# Editing a minibinder against a barstar domain-containing protein

The target, a barstar (barnase inhibitor) domain-containing protein from Massilia violaceinigra: MRNETLRIDLTYARSPLFVRQTVARAFGIPINQEFTWELLRDLICNLDASALPKEIVFSGWSNMEITIREEAERLSGFLQVLQKRHPDIKVSIIILD

The starting binder, 84 residues long: SPEEIYAKQDEFERLLGAFQRYSGGDVSKLRRVLESFRRLARETRRAEKAVPEGSSEASAYEALYGFAKNYIRQTEEKIAELEQ

This is the structural model for those sequences.
């Protein structure tokens, strides 16, 4: 089943590399190198809309943000670019206590 | 446990560094890296199956398993390239 909702759980993501690789894998990008946010923008944001989910849901964001604050900012920037390029994609960040 | 997940994350990152370091031509060390990725994949898959389906632990193990499997393939391909 092609998912219309992509779910990304960041609860145990405590290294910047793990975050980037997790995002790449979630979008179906082969893990063939150490991805940078610049490369991920090229690979993912340029995909045709039919290849992208309609919704992306993040859980565990606060856990990741506390541990790697700067990477959380970079992920947010990536998402802003993605949504600007594909305005129909809904991004939801679930805050769990 | 979180400690086990973090230990496997650390091992994956060390193996990735070794893969990169030895991709210049050290085939014998790449074979050791390949076996270590294979072991990590097996251990991570087993750990994933031992935690509740849908849990955050399961998500973390599933991601690590996928990373290890992809690097098994890449290490096999690199060894084949270097031996040609």
């Amino acid at each position: 089943m092609r998912n219309e909702t992509l779910r990304i759980d960041l609860t145990y993501a405590r290294s910047p590399l793990f975050v980037r690789q997790t995002v790449a894998r979630a979008f179906g990008i082969p893990i063939n190198q150490e991805f940078t946010w610049e490369l991920l923008r090229d690979l993912i944001c340029n995909l045709d809309a039919s290849a992208l989910p309609k919704e992306i849901v993040f859980s565990g964001w606060s856990n990741m943000e506390i541990t790697i604050r700067e990477e959380a900012e970079r992920l947010s920037g990536f998402l802003q670019v993605l949504q600007k390029r594909h305005p129909d994609i809904k991004v939801s960040i679930i805050i769990l206590d | 446990s979180p400690e086990e997940i973090y230990a496997k994350q650390d091992e994956f990152e060390r193996l990735l560094g070794a893969f990169q370091r030895y991709s210049g031509g050290d085939v014998s060390k790449l074979r050791r890296v390949l076996e270590s990725f294979r072991r990590l994949a097996r251990e991570t898959r087993r750990a994933e199956k031992a935690v509740p389906e849908g849990s955050s632990e399961a998500s973390a193990y599933e991601a690590l398993y996928g990373f290890a499997k992809n690097y098994i393939r890449q290490t096999e391909e690199k060894i084949a390239e270097l031996e040609q």

The site on the target spans a strand (Arg7 to Asp9), the following loop (Thr11, Tyr12, Arg14, Ser15), a helix (Leu17, Phe18, Gln21, Thr22, Arg25) and another loop (Ile31 to Glu34). The binder meets it with helices 1 and 3.

All structures and outcomes here come from structure prediction, with no binding measured. Each variant edits the baseline, the leading binder at that point, and its edits are kept only if it becomes the new baseline.

## Asparagine in place of Ser56, methionine in place of Asn70

Problem: On helix 3, Ser56 hydrogen bonds to the target's Asp9 and Thr11 and touches its Tyr12, while Asn70 rests against its Ile31. What do larger side chains do here?

Solution: Predicted affinity falls, and the model cannot place the binder reliably. Asparagine may fit poorly where serine's small hydroxyl sat, though the two edits are not separated.

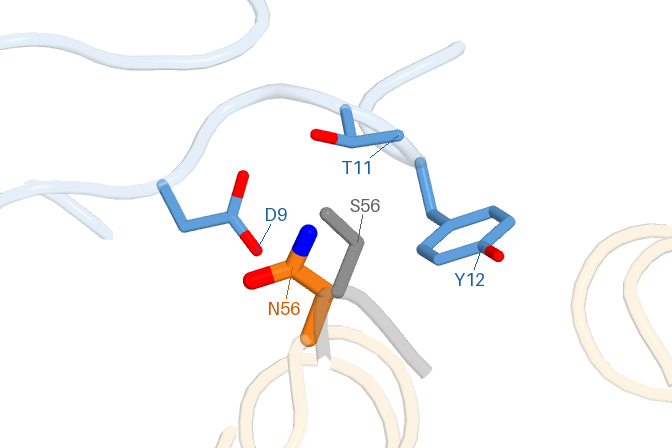
Asparagine (orange) in place of Ser56 (gray), with the target's Asp9, Thr11 and Tyr12 (blue). In every panel, a dashed line is a polar contact in that particular model; some don't hold up in repeat predictions, and the text doesn't count them.

## Leucine in place of Ile5, arginine in place of Glu62

Problem: Ile5, on helix 1, lies against the target's Tyr12, and Glu62, on helix 3, grazes its Arg25. How does the complex respond to a reshaped hydrocarbon and a reversed charge?

Solution: The pair is predicted to destabilize the complex, and no dependable pose emerges. Repulsion between the new arginine and the target's Arg25 is plausible, but leucine could also contribute.

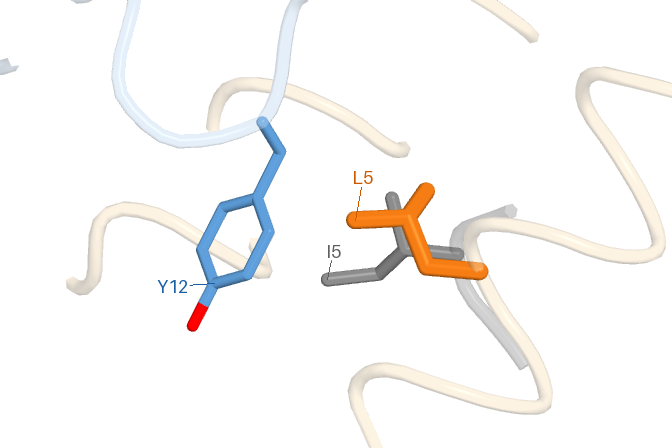
Leucine in place of Ile5, with the target's Tyr12.

## Tryptophan in place of Tyr6, methionine in place of Asn70

Problem: Tyr6, on helix 1, contacts the target's Tyr12 and Arg14, and Asn70 meets its Ile31. What follows from a larger ring and a nonpolar chain?

Solution: Predicted affinity holds about steady. Tryptophan keeps the target's Arg14 but loses its Tyr12, and methionine only brushes its Asn32. Since methionine is tolerated here, the earlier loss more likely arose at position 56.

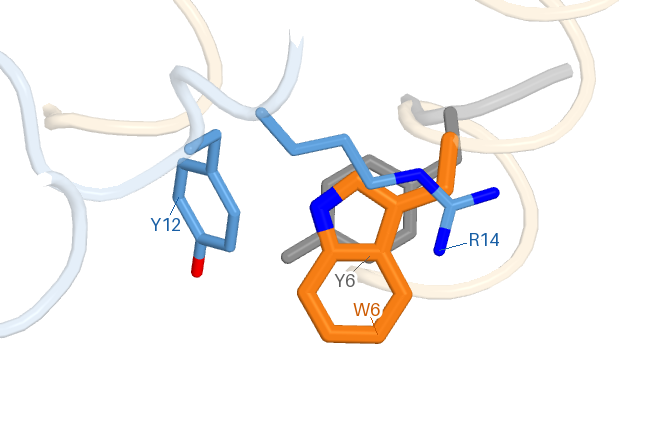
Tryptophan in place of Tyr6, with the target's Tyr12 and Arg14.

## Leucine in place of Gln9

Problem: Gln9, on helix 1, hydrogen bonds to the backbone of the target's Tyr12 and leans on its Phe18. How much does the amide matter?

Solution: The variant is about as likely to bind, by the model. Leucine gives up the hydrogen bond but stays against the target's Phe18, where a nonpolar contact may compensate.

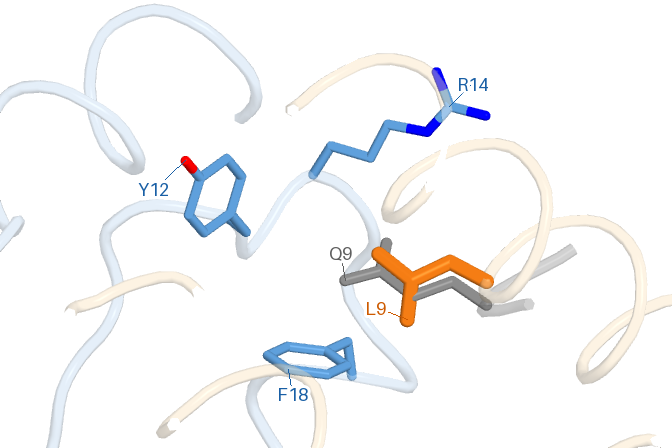
Leucine in place of Gln9, with the target's Tyr12, Arg14 and Phe18.

## Alanine in place of Ser56, tyrosine in place of Phe67

Problem: Ser56 bonds to the target's Asp9 and Thr11. Phe67, on helix 3, nestles among its Phe18, Gln21, Thr22, Arg25 and Ile31. What happens when one position loses a hydroxyl and the other gains one?

Solution: This variant is expected to be a weaker binder, and its placement is uncertain. Alanine cannot make serine's side-chain hydrogen bonds, and tyrosine adds a polar group to a crowded spot. Either could be responsible.

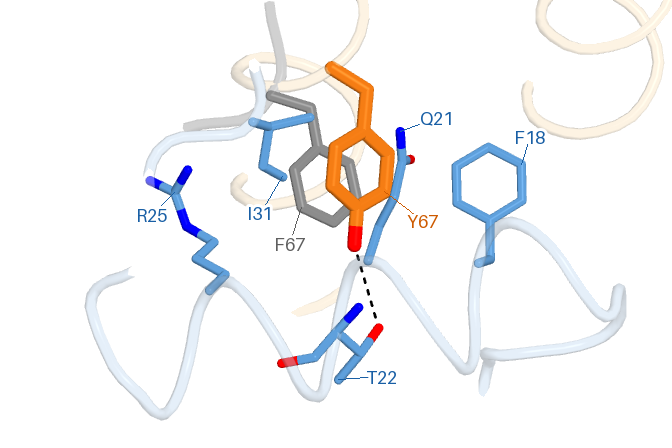
Tyrosine in place of Phe67, with the target's Phe18, Gln21, Thr22, Arg25 and Ile31.

## Glutamine in place of Glu57

Problem: Glu57, on helix 3, lies against the target's Tyr12 and hydrogen bonds to it. What is the effect of removing its charge?

Solution: Predicted affinity is essentially unchanged. Glutamine keeps the contact without the hydrogen bond, which suggests that this bond contributes little.

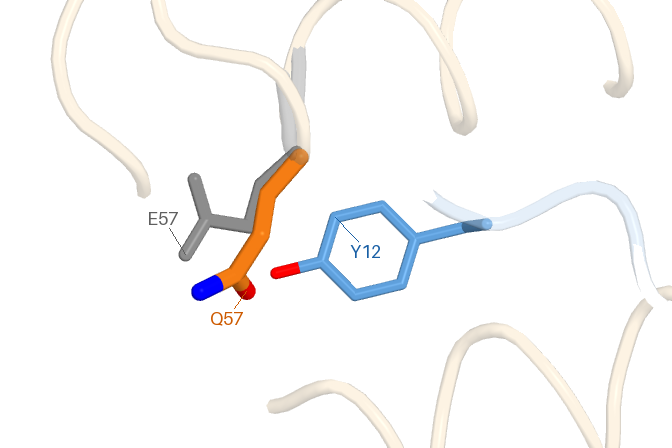
Glutamine in place of Glu57, with the target's Tyr12.

## Aspartate in place of Glu57

Problem: Aspartate offers the target's Tyr12 the same carboxylate as Glu57, one carbon closer to the backbone. Does reach matter?

Solution: The modelled complex is about as stable as before. Aspartate retains both contact and hydrogen bond, although other contacts shift. Position 57 seems to accept several polar side chains.

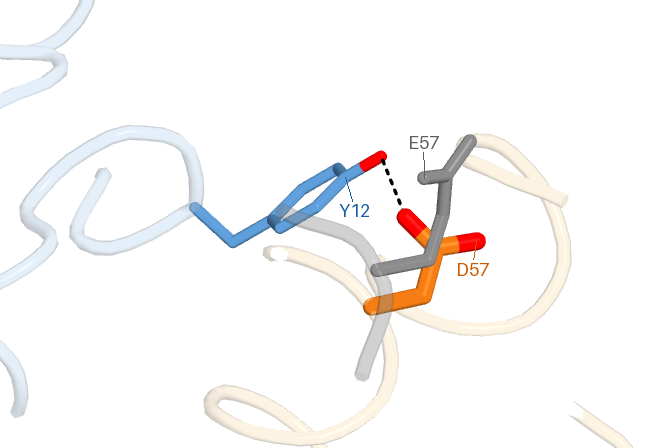
Aspartate in place of Glu57, with the target's Tyr12.

## Alanine in place of Phe67

Problem: Phe67 spans the target's helix and its Ile31. How does a methyl group compare with the ring?

Solution: Predicted affinity decreases. Alanine only skims the target's Phe18, Gln21 and Ile31, and the binder's Asp10 loses its salt bridge to the target's Arg14. The ring probably supplies buried surface that steadies the wider interface.

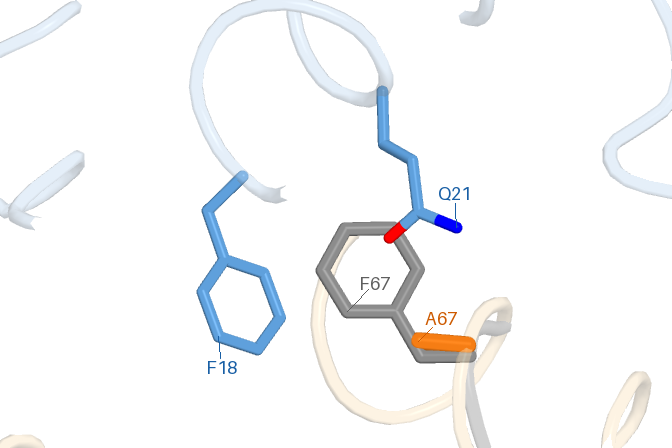
Alanine in place of Phe67, with the target's Phe18 and Gln21 and the old binder overlaid on the new pose.

## Histidine in place of Tyr6, proline in place of Ser56

Problem: Tyr6 covers the target's Tyr12 and Arg14, and Ser56 bonds to its Asp9 and Thr11. How do a smaller aromatic and a rigid ring fare?

Solution: By the model, this variant is less likely to bind, and it finds no trustworthy position. Proline lacks serine's hydroxyl and constrains the backbone, though histidine may share the blame.

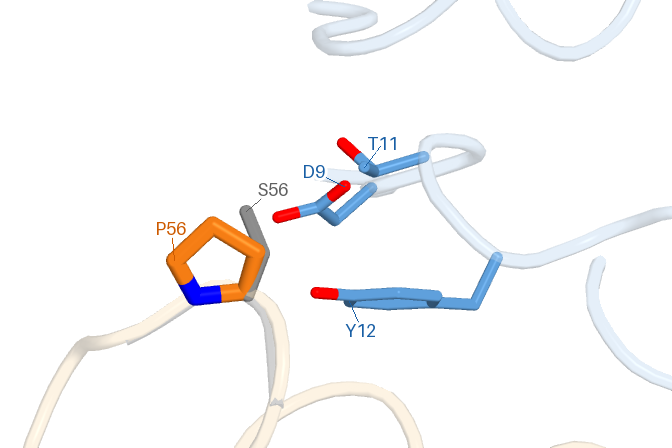
Proline in place of Ser56, with the target's Asp9, Thr11 and Tyr12 and the variant overlaid on the earlier design's pose.

## Leucine in place of Pro2, alanine in place of Tyr6

Problem: Early in helix 1, Pro2 and Tyr6 both touch the target's Tyr12, and Tyr6 also reaches its Arg14. What does redistributing their bulk do?

Solution: Predicted affinity falls, leaving the pose unresolved. Removing the aromatic ring may uncover this target loop, but the effect of losing proline cannot be separated out.

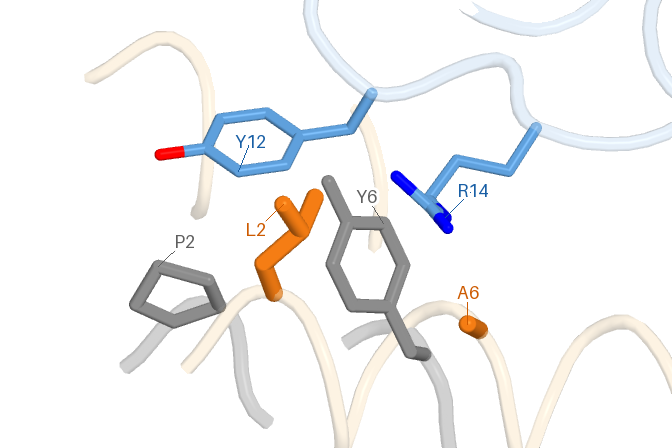
Alanine in place of Tyr6 and leucine in place of Pro2, with the target's Tyr12 and Arg14.

## Isoleucine in place of Gln9, tyrosine in place of Ala63

Problem: Gln9 meets the target's Phe18 and the backbone of its Tyr12. Ala63, on helix 3, sits at the edge of contact with its Phe18, Thr22 and Arg25. What do a branched hydrocarbon and a large ring bring?

Solution: Predicted affinity rises sharply, and this variant becomes the baseline. Isoleucine lies against the target's Phe18. Tyrosine settles against its Phe18, Thr22 and Arg25 and hydrogen bonds to the backbone of its Asp9. The ring plausibly fills space that alanine left empty, although neither edit is tested alone.

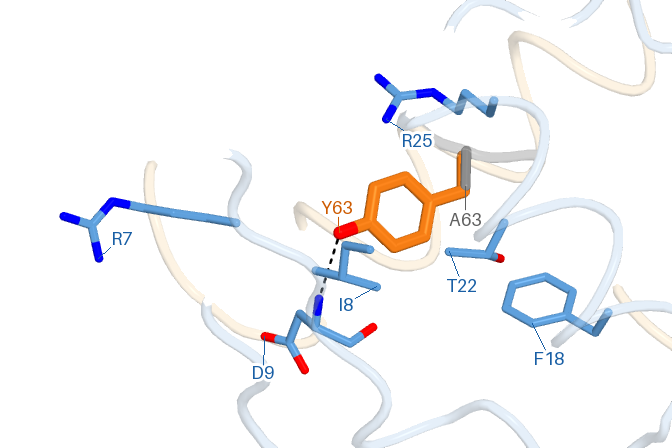
Tyrosine in place of Ala63, with the target's Arg7, Ile8, Asp9, Phe18, Thr22 and Arg25.

## Tyrosine in place of Phe67

Problem: Phe67 still sits among the target's Phe18, Gln21, Thr22, Arg25 and Ile31. What does the added hydroxyl do by itself?

Solution: The edit is predicted to destabilize the complex. Tyrosine keeps most contacts and even hydrogen bonds to the target's Gln21 and Thr22, so the contacts do not explain the loss. Perhaps burying the hydroxyl costs more than those bonds return.

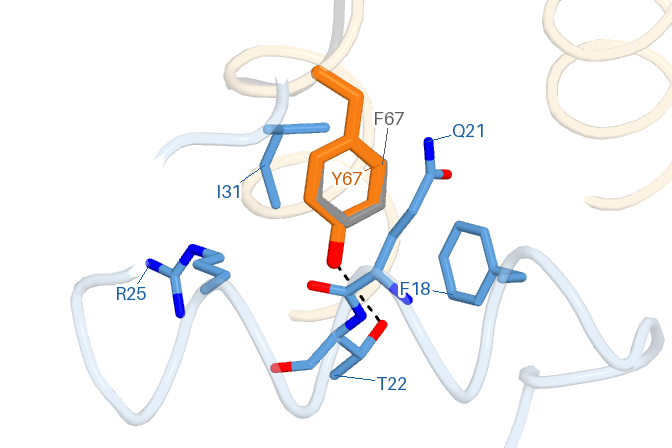
Tyrosine in place of Phe67, with the target's Phe18, Gln21, Thr22, Arg25 and Ile31.

## Glutamate in place of Ala60, phenylalanine in place of Glu62

Problem: On helix 3, Ala60 touches the target's Tyr12, and Glu62 now forms a salt bridge with its Arg25. What comes of relocating the negative charge?

Solution: Predicted affinity falls steeply, with no convincing arrangement of the two chains. Phenylalanine cannot keep the salt bridge, and glutamate may bury a charge beside the target's Tyr12. Both could contribute.

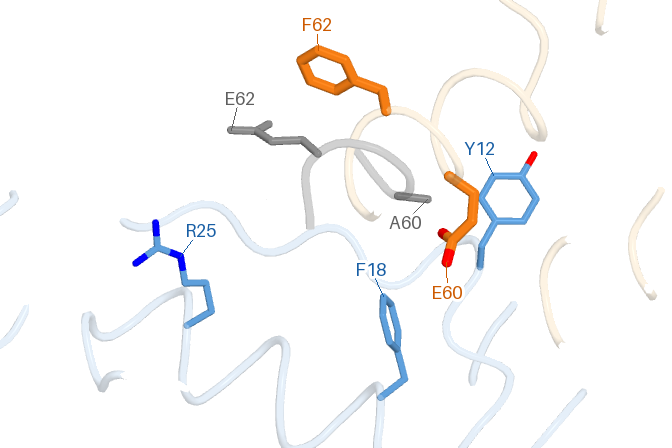
Glutamate in place of Ala60 and phenylalanine in place of Glu62, with the target's Tyr12, Phe18 and Arg25.

## Alanine in place of Asn70

Problem: Asn70 rests against the target's Ile31. What happens when it is trimmed to a methyl group?

Solution: Predicted affinity increases, making this the new baseline. Alanine keeps that contact. The binder's Leu64 regains the target's Phe18, while the binder's Gln74 loses a backbone hydrogen bond. Alanine favors helices and may suit a nonpolar neighbor, where the longer methionine showed no evident benefit.

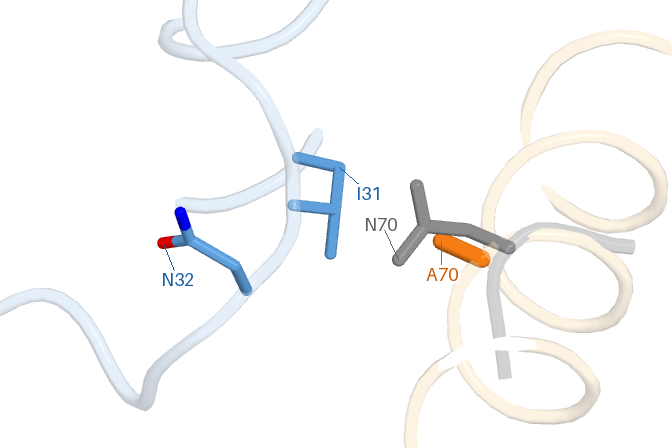
Alanine in place of Asn70, with the target's Ile31 and Asn32.

## Aspartate in place of Ile9, glutamine in place of Tyr71

Problem: Ile9 contacts the target's Arg14 and Phe18, and Tyr71, on helix 3, covers its Ile31. How do polar replacements behave?

Solution: The variant is expected to be a much weaker binder. Aspartate only grazes the target's Ser15 and Phe18, with no salt bridge to its Arg14, and glutamine hardly reaches its Gln33. Lost nonpolar contact at either position could explain this.

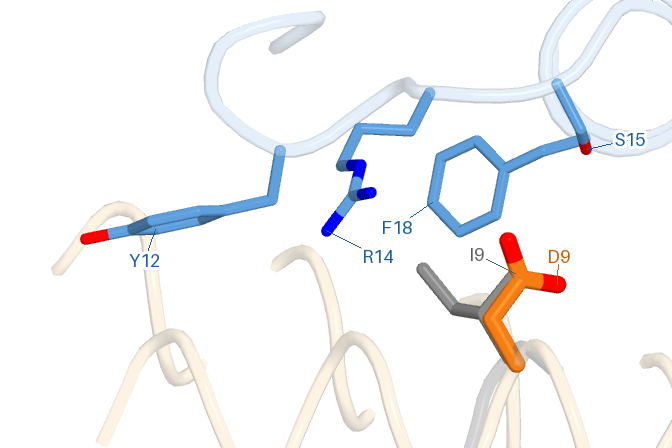
Aspartate in place of Ile9, with the target's Tyr12, Arg14, Ser15 and Phe18.

## Lysine in place of Ile5

Problem: Ile5 presses against the target's Tyr12. What does a long, positively charged chain do there?

Solution: Predicted affinity decreases greatly. Lysine still touches the target's Tyr12, but the binder's Pro2, Phe12 and Leu64 lose contacts. A compact, uncharged side chain probably seats helix 1 better, and the earlier leucine variant leaves open whether it must be isoleucine.

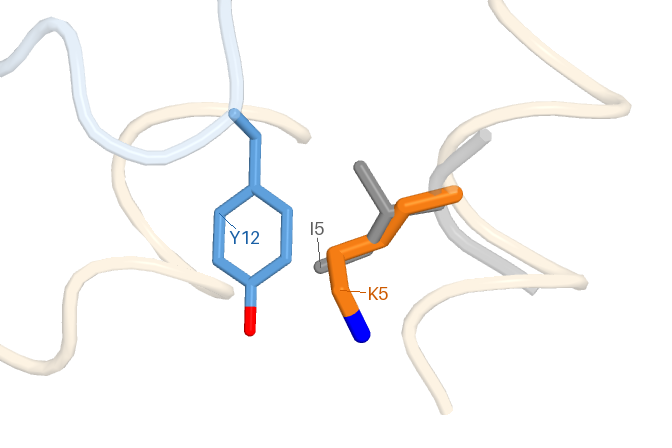
Lysine in place of Ile5, with the target's Tyr12.

## Phenylalanine in place of Tyr63, histidine in place of Tyr71

Problem: Tyr63 lies along the target's helix and bonds to the backbone of its Asp9, while Tyr71 covers its Ile31. Are these rings interchangeable with other aromatics?

Solution: The model finds this variant far less likely to bind and cannot settle on a pose. Phenylalanine lacks the hydroxyl for the backbone bond, and histidine is smaller and more polar than tyrosine. Their shares of the loss are unknown.

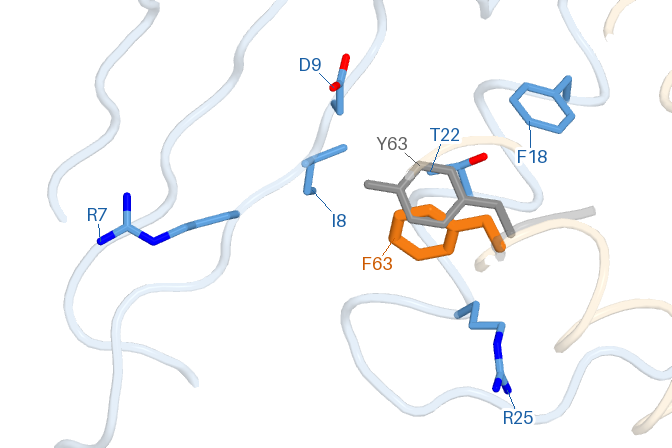
Phenylalanine in place of Tyr63, with the target's Arg7, Ile8, Asp9, Phe18, Thr22 and Arg25.

## Threonine in place of Phe12

Problem: The binder's Phe12, on helix 1, leans on the target's Gln21. How does a small polar residue compare?

Solution: Predicted affinity falls. Threonine makes no lasting contact with the target, and hydrogen bonds from the binder's Gln20 and Glu57 disappear, although its Tyr71 gains one. Threonine is probably too short to bridge the gap and may also weaken the helix.

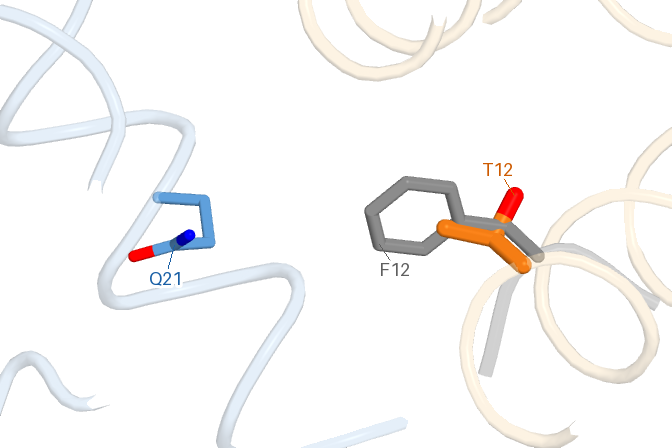
Threonine in place of Phe12, with the target's Gln21.

## Valine in place of Ala60

Problem: Ala60 sits against the target's Tyr12. What does a little more nonpolar bulk do?

Solution: Predicted affinity stays about level, so the baseline stands. Valine reaches the target's Phe18 as well as its Tyr12, but the binder's Tyr63 loses its own contact with that phenylalanine. The gain and loss may cancel.

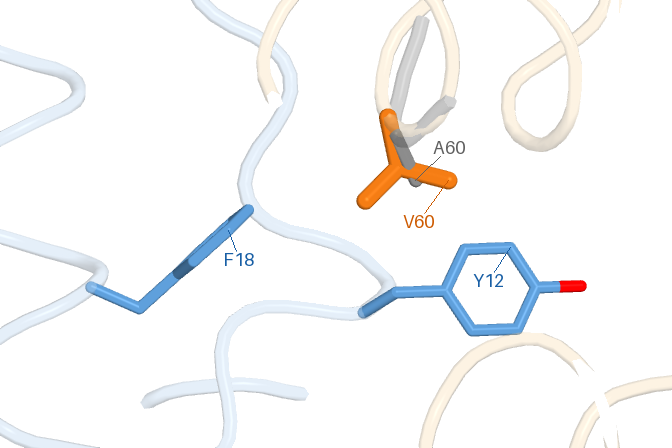
Valine in place of Ala60, with the target's Tyr12 and Phe18.

## What this target wants from a binder

The best design carries isoleucine in place of Gln9, tyrosine in place of Ala63 and alanine in place of Asn70. It is expected to be a much stronger binder than the start, and its interface is modelled with confidence.

Its sequence: SPEEIYAKIDEFERLLGAFQRYSGGDVSKLRRVLESFRRLARETRRAEKAVPEGSSEASAYEYLYGFAKAYIRQTEEKIAELEQ

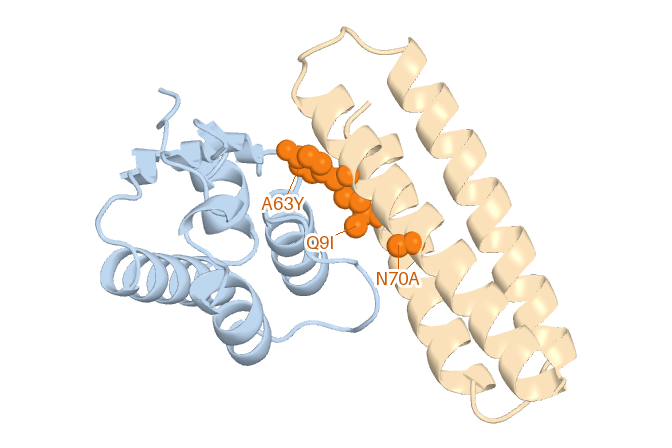
The whole final complex, with the target pale blue, the binder pale orange and side chains that differ from the start as orange spheres.

The predictions favor a largely nonpolar core around the target's Phe18, built from the binder's Ile9, Tyr63, Leu64 and Phe67. Position 67 does best with phenylalanine, and tyrosine at 63 offers both a ring and a hydrogen bond to the target's strand. Around the target's Tyr12, they favor isoleucine at binder position 5, a large aromatic at 6 and a small nonpolar residue at 60. The binder's Ala70 and Tyr71 cover the target's Ile31, and the binder's Phe12 reaches the target's Gln21.

At the rim, the predictions favor keeping the binder's Ser56 and its acidic Asp10 and Glu62, which pair with the target's Arg14 and Arg25. Position 57 accepts glutamate, glutamine or aspartate. The support for positions 6, 56, 62, 63 and 71 comes from paired edits and is less certain, and Asp10 and Leu64 are never edited.

The predictions disfavor lysine at binder position 5, shrinking Phe12 or Phe67, and adding a hydroxyl to Phe67 even when it makes hydrogen bonds. More tentatively, they disfavor acids at positions 9 and 60, beside the target's aromatic rings.